A tyrosine on a strand of EcpB, a probable fimbrial chaperone from Escherichia coli, offered a binder two kinds of chemistry: an aromatic ring to lean against and a hydroxyl to hydrogen-bond with. The site around it mixed nonpolar side chains, exposed backbone and charged residues, and the binder was a 118-residue nanobody. All structures and binding outcomes described here were computed, not measured.

Target sequence: LDVGDISSFMNSDSSTLSKTIKNSTDSGRLINIRLERLSSPLDDGQVISMDKPDELLLTPASLLLPAQASEVIRFFYKGPADEKERYYRIVWFDQALSDAQRDNANRSAVATASARIGTILVVAPRQANYHFQYANGSLTNTGNATLRILAYGPCLKAANGKECKENYYLMPGKSRRFTRVDTADNKGRVALWQGDKFIPVK

Starting nanobody: QVQLQESGGGLVQAGGSLRLSCTTSGFTRSPKYMSWFRQAPGEEREFVGRIRLSNGATRYADSVKGRFTISRDNAKNTFYLQMNSLKTEDTAVYYCAAVFSSFLSGYWGQGTQVTVSS

The two are predicted to dock like this:
Amino acid sequence: LDVGDISSFMNSDSSTLSKTIKNSTDSGRLINIRLERLSSPLDDGQVISMDKPDELLLTPASLLLPAQASEVIRFFYKGPADEKERYYRIVWFDQALSDAQRDNANRSAVATASARIGTILVVAPRQANYHFQYANGSLTNTGNATLRILAYGPCLKAANGKECKENYYLMPGKSRRFTRVDTADNKGRVALWQGDKFIPVK
Amino acid sequence: QVQLQESGGGLVQAGGSLRLSCTTSGFTRSPKYMSWFRQAPGEEREFVGRIRLSNGATRYADSVKGRFTISRDNAKNTFYLQMNSLKTEDTAVYYCAAVFSSFLSGYWGQGTQVTVSS
């Protein structure tokens, strides 16, 4: 099962997000989808309760996906309109349709071949305050919404003329230095996205 | 298809050691991290440790620091969790995960049971 981007962002001015998924296999797949609210999208994040029952919804949550077929999964944010950034894990359960009808030996062998897929959905604050600082080669997020930061230009560890690019997510309160691009070079560029808005930094 | 398979779990006495394996296949690009998580019955999933594939750097939860070690065998596409000085509170299902960003996005295996008896 191809679930597209492993990290997805719902902008502050949008209450919906669509993801296209594809069954790239030669057999039908039964897909089940679950949502978990997270305290953080990082390794130390814990599953927490949503602030209200229908905070984030999806449709469809279960589907049969034929061989080589694609389908759109739609997500709807109906939670509080506040300054809080919210993090969710989308858990994709993917199993071959034929496994549900095989004997235990065949079902066990095929079932152990599939992995669970987890992807991250970030819902930006409904009331976003984008702020950043760039000083001494370090980019700091001083706002309340995750930034998508990038650098491009000459590589730090290569002969003249080689170009590098690097991208990161920078959560509120975090700082980062770029490690592949020579951002001190005249041709080195640093930029970021505040939602859909591109901001040149250097 | 991406596949992760944990193995090497079992029953061991407190103070003992086990080595878990995570065999991977089907990746079209390298993960950023290979991570280990565990989940005890009735508990939430807990981070155990990770290895960054670009440089081999490791990080561990405080509860396992100094006792657990993550390593890799690139030739076999296999990652290991060496667990020493095991305690009864280490009893859990252990999962390996292939993580593709600084966010915890990726693939998980089915898990392997580790039981530490007193």

Numbering ran sequentially along each chain, without an antibody scheme. At the start, Phe103 in the nanobody's third binding loop, CDR3, lay against that tyrosine, EcpB Tyr169, while binder Gly106 and Trp108 paired their backbones with target Gly118 and Arg116. Each trial was made from, and compared with, the baseline: the best design so far.

## Trial 1: Ser101Asp

Ser101Asp, in CDR3, made the modelled interaction much stronger. Serine had only grazed target Ile6 and Ser7, whereas aspartate rested against Ile6 and Tyr169 and hydrogen-bonded to Ser7 and Tyr169. A carboxylate readily accepts hydrogen bonds from hydroxyls, which probably outweighed the lost contact between binder Trp108 and target Ile117. Asp101 entered the baseline.

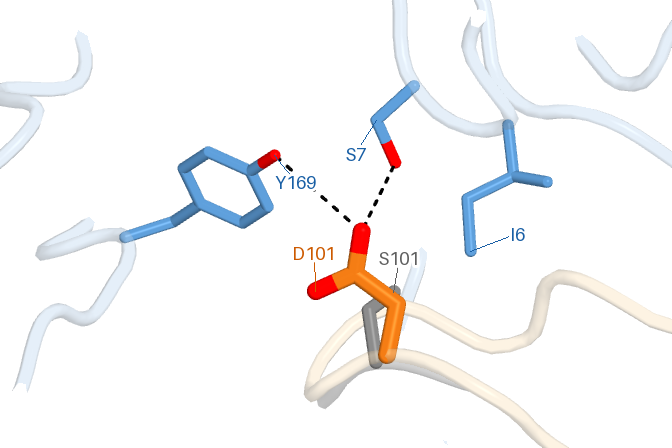
Ser101Asp is shown with the old side chain in gray, the new one in orange, and target Ile6, Ser7 and Tyr169 in blue. In every panel, a dashed line is a polar contact in that particular model; a bond that most other predictions lack is treated as absent in the text.

## Trial 2: Tyr107Glu

Tyr107Glu scored far below the baseline. This CDR3 tyrosine had covered target Ile117, but glutamate found no lasting partner, and the nanobody sat differently. A charged group was presumably a poor substitute for a ring against that nonpolar side chain.

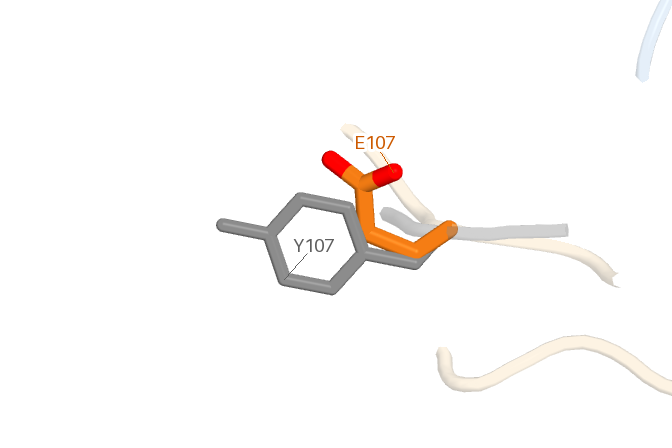
Tyr107Glu is shown with the old binder overlaid on the new pose and no target residue near enough to draw.

## Trial 3: Leu104Ser

With Leu104Ser, also in CDR3, the modelled interaction became much weaker. Leucine had made a backbone hydrogen bond to target Pro41, and the serine variant could not be placed reliably. Serine has the same backbone groups, so that bond alone did not explain the loss.

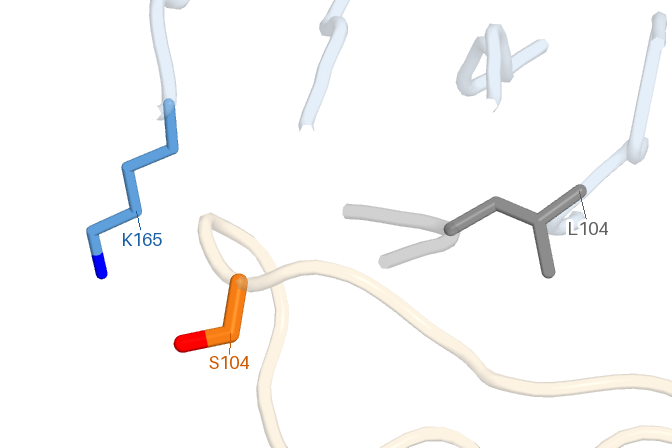
Leu104Ser is shown near target Lys165, with the old binder overlaid on the new pose.

## Trial 4: Ser102Phe

The CDR3 replacement Ser102Phe scored far below the baseline. Serine had lightly brushed target Leu42 and Tyr169, and with phenylalanine the binding arrangement became uncertain. The rigid ring may have been too bulky here, despite those hydrophobic neighbours.

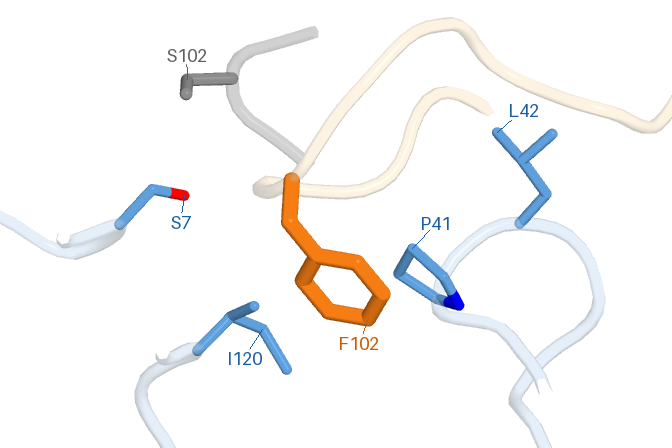
Ser102Phe is shown with target Ser7, Pro41, Leu42 and Ile120, the old binder overlaid on the new pose.

## Trial 5: Asp101Leu

Asp101Leu greatly weakened the modelled interaction, leaving no dependable binding geometry. Leucine branches much as aspartate does, but its side chain could not supply the hydrogen bonds to target Ser7 and Tyr169. This suggested that polarity mattered more than shape.

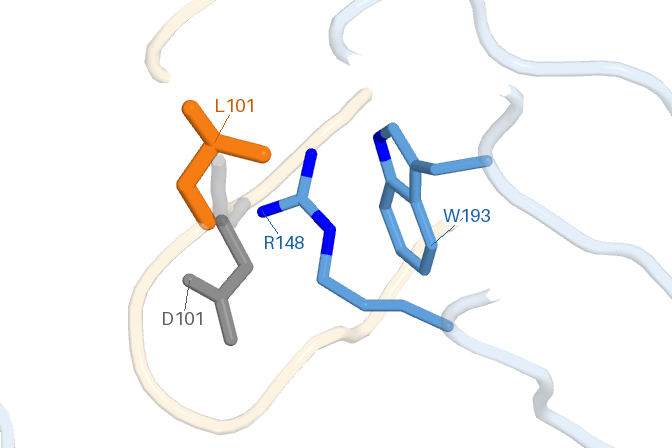
Asp101Leu is shown with target Arg148 and Trp193, the old binder overlaid on the new pose.

## Trial 6: Phe103Tyr

Phe103Tyr scored far below the baseline. Phenylalanine had nestled among target Pro41, Leu42, Ile120, Val122, Tyr169 and Met171, whereas the tyrosine variant had no trustworthy placement. Burying a hydroxyl in such a nonpolar pocket may have been costly, at least on this baseline.

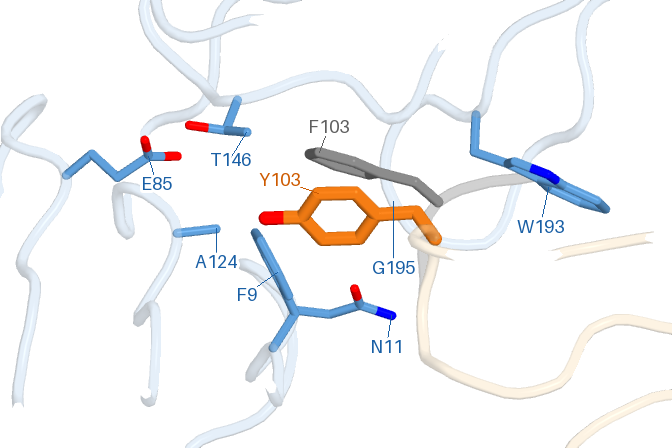
Phe103Tyr is shown with target residues including Phe9, Thr146 and Trp193, the old binder overlaid on the new pose.

## Trial 7: Leu104Ile

The modelled interaction got weaker with Leu104Ile. Isoleucine kept the backbone bond to target Pro41 and added contact with Asp43. However, binder Asp101 lost its hydrogen bond to target Tyr169, and binder Trp108 left target Gly118. Branching closer to the backbone perhaps nudged the loop.

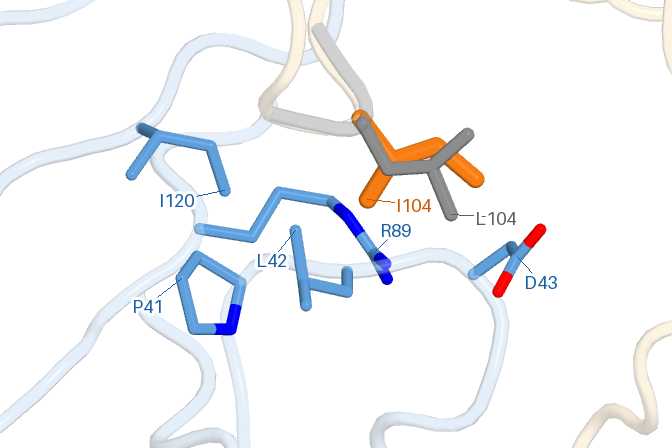
Leu104Ile is shown with target Pro41, Leu42, Asp43, Arg89 and Ile120.

## Trial 8: Ser102Glu

Ser102Glu scored above the baseline. Where serine had hardly reached EcpB, glutamate lay against target Tyr168, hydrogen-bonded to the backbone of Tyr169 and formed a salt bridge with Arg176. A flexible acid apparently suited this spot in a way phenylalanine had not. Although binder Trp108 lost contact with target Gly118, Glu102 was carried forward with Asp101.

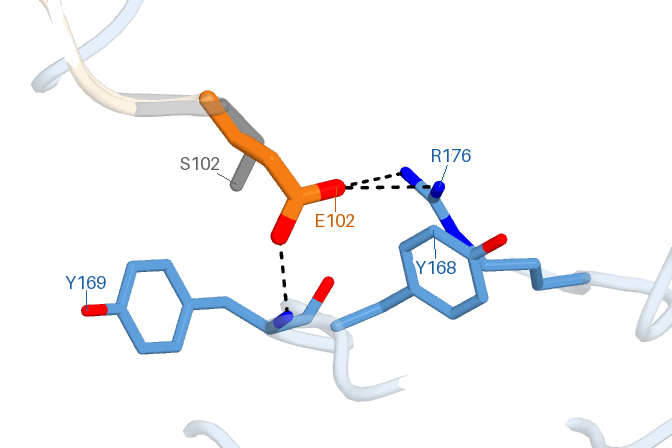
Ser102Glu is shown with target Tyr168, Tyr169 and Arg176.

## Trial 9: Leu104Gln

Leu104Gln left the modelled interaction much weaker. Glutamine preserved the backbone bond to target Pro41 and also met Leu42 and Asp43, but binder Glu102 lost its bonds to target Tyr169 and Arg176. The local gains seemed to come at the expense of the rest of the loop.

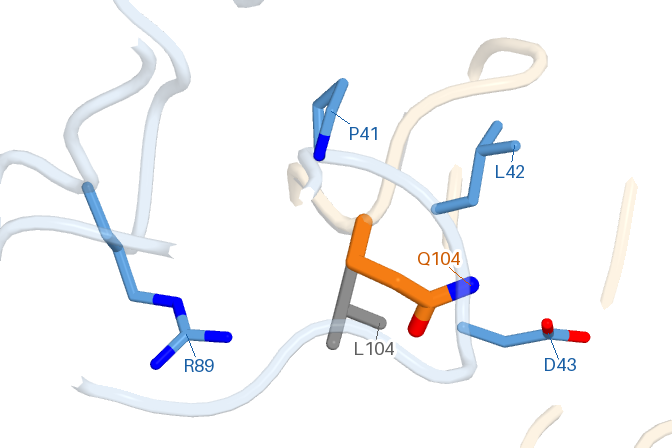
Leu104Gln is shown with target Pro41, Leu42, Asp43 and Arg89.

## Trial 10: Phe103Tyr

Repeated with Glu102 present, Phe103Tyr scored about level with the baseline. Tyrosine kept phenylalanine's pocket contacts, which by now included target Phe9, and hydrogen-bonded to target Thr146, possibly repaying the cost of burying its hydroxyl. The contrast with trial 6 suggested that Glu102 steadied the loop enough to tolerate the replacement. Phe103 stayed.

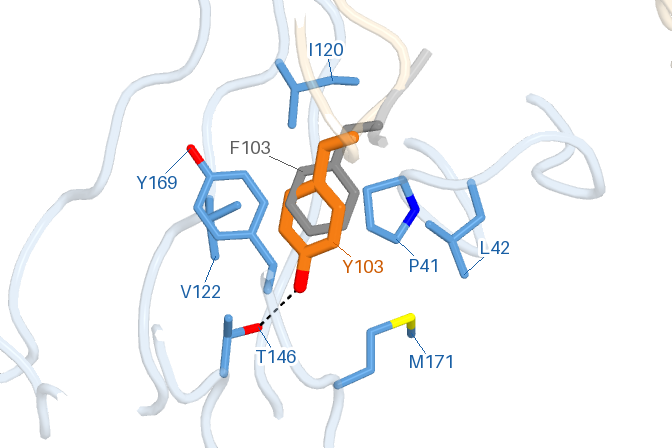
Phe103Tyr is shown with target Pro41, Leu42, Ile120, Val122, Thr146, Tyr169 and Met171.

## Trial 11: Ser105Val

Ser105Val, in CDR3, sharply weakened the modelled interaction. Serine had sat against target Ile6 and hydrogen-bonded to the backbones of Ile6 and Ile120, while the valine variant's position was uncertain. Exchanging a hydroxyl for nonpolar bulk probably left those backbone groups without a partner.

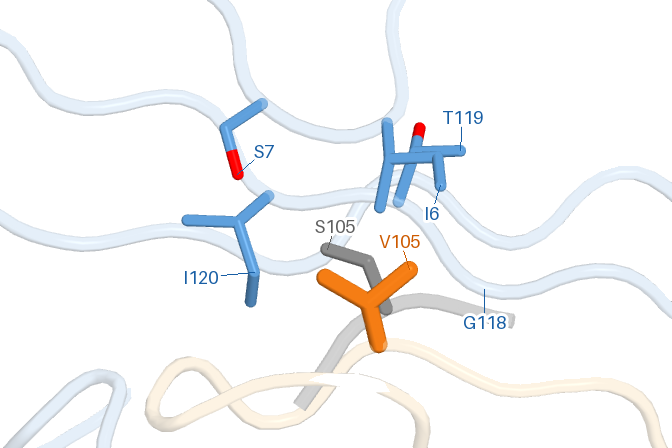
Ser105Val is shown with target Ile6, Ser7, Gly118, Thr119 and Ile120.

## Trial 12: Gly106Ile

The design carrying Gly106Ile scored far below the baseline. This CDR3 position kept its backbone bond to target Gly118, but contacts shifted elsewhere: binder Phe47 lost target Asp43, which bonded to binder Tyr33, and binder Asp101 slipped off target Ile6. Making room for a side chain likely forced the rearrangement.

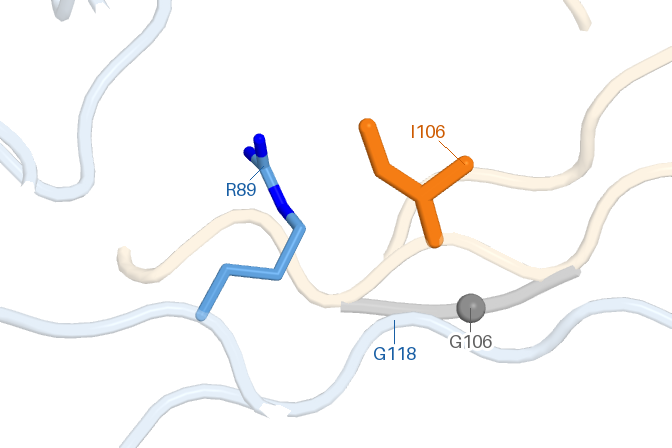
Gly106Ile is shown with target Arg89 and Gly118.

## Trial 13: Leu104Ser

Leu104Ser, this time alongside Glu102, again made the modelled interaction much weaker. Serine kept the backbone pairing with target Pro41 and added hydrogen bonds to Pro41 and Arg89, yet binder Asp101 lost its hold on target Tyr169. Taken together, the replacements at position 104 suggested that leucine helped position its CDR3 neighbours.

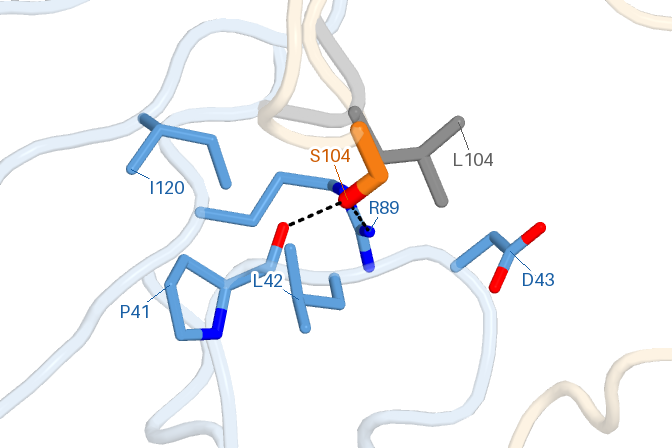
Leu104Ser is shown with target Pro41, Leu42, Asp43, Arg89 and Ile120.

## Trial 14: Arg50Lys

Arg50Lys, in CDR2, scored above the baseline and was kept. Both positively charged side chains formed a salt bridge with target Asp43, and elsewhere binder Gln1 gained a hydrogen bond to target Asp94. The contacts did not clearly explain the preference for lysine.

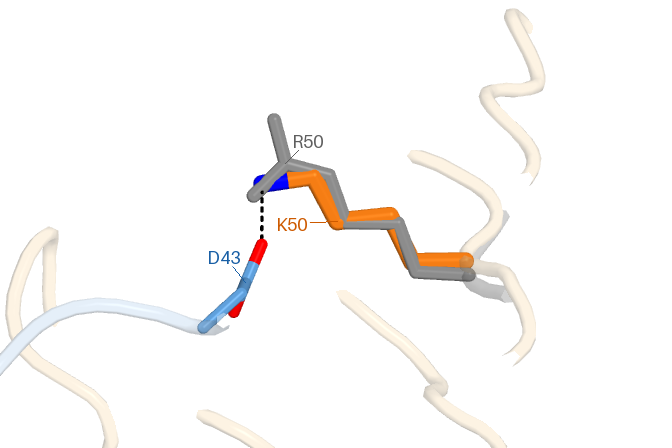
Arg50Lys is shown with target Asp43.

## Trial 15: Asp101Phe

After Asp101Phe, the modelled interaction was far weaker, and no reliable arrangement emerged. Like leucine, phenylalanine lacked the polar groups with which aspartate had engaged target Ser7 and Tyr169, and its size may have added crowding.

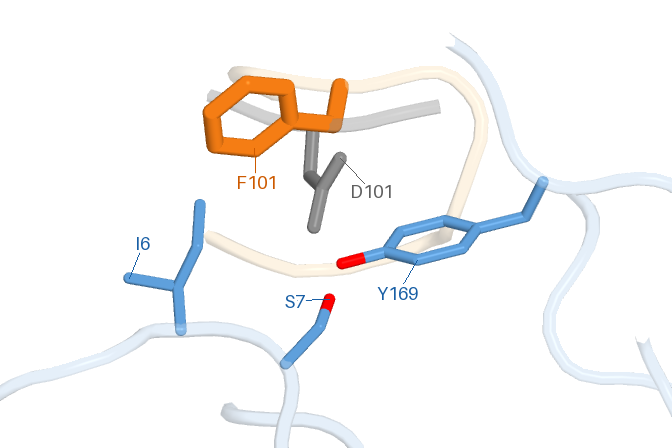
Asp101Phe is shown with target Ile6, Ser7 and Tyr169.

## The design and its target

The best design overall was Ser101Asp + Ser102Glu + Arg50Lys, which scored far above the start and had a confidently predicted interface.

Final nanobody: QVQLQESGGGLVQAGGSLRLSCTTSGFTRSPKYMSWFRQAPGEEREFVGKIRLSNGATRYADSVKGRFTISRDNAKNTFYLQMNSLKTEDTAVYYCAAVFDEFLSGYWGQGTQVTVSS

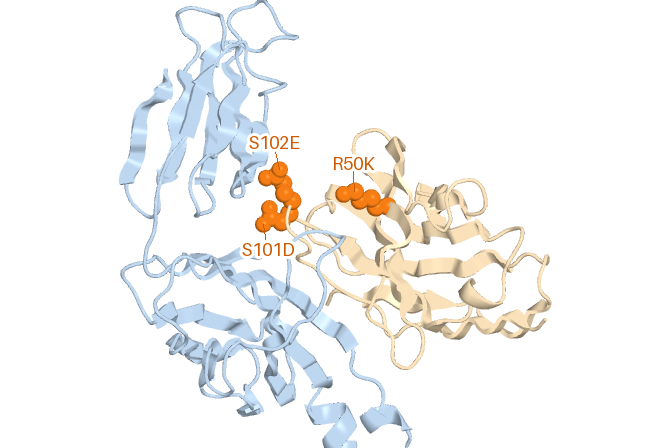
The whole final complex is shown with EcpB in pale blue, the nanobody in pale orange, and side chains that differ from the start as orange spheres.

The predictions favored an interface carried by CDR3. Binder Asp101 supplied a short acid for target Ser7 and Tyr169, Glu102 a longer one for target Arg176, and Phe103 a ring for the nonpolar pocket, where tyrosine was tolerated only alongside Glu102. Further along the loop, they favored leucine at 104, a small hydroxyl at 105, glycine at 106 and an aromatic ring at 107 over target Ile117. Outside CDR3, binder Trp108 continued the backbone pairing, while binder Lys50 and Arg59 met the charge of target Asp43.

The predictions disfavored large hydrophobic side chains at binder positions 101 and 102, polar or beta-branched ones at 104, added bulk at 105 and 106, and an acid at 107.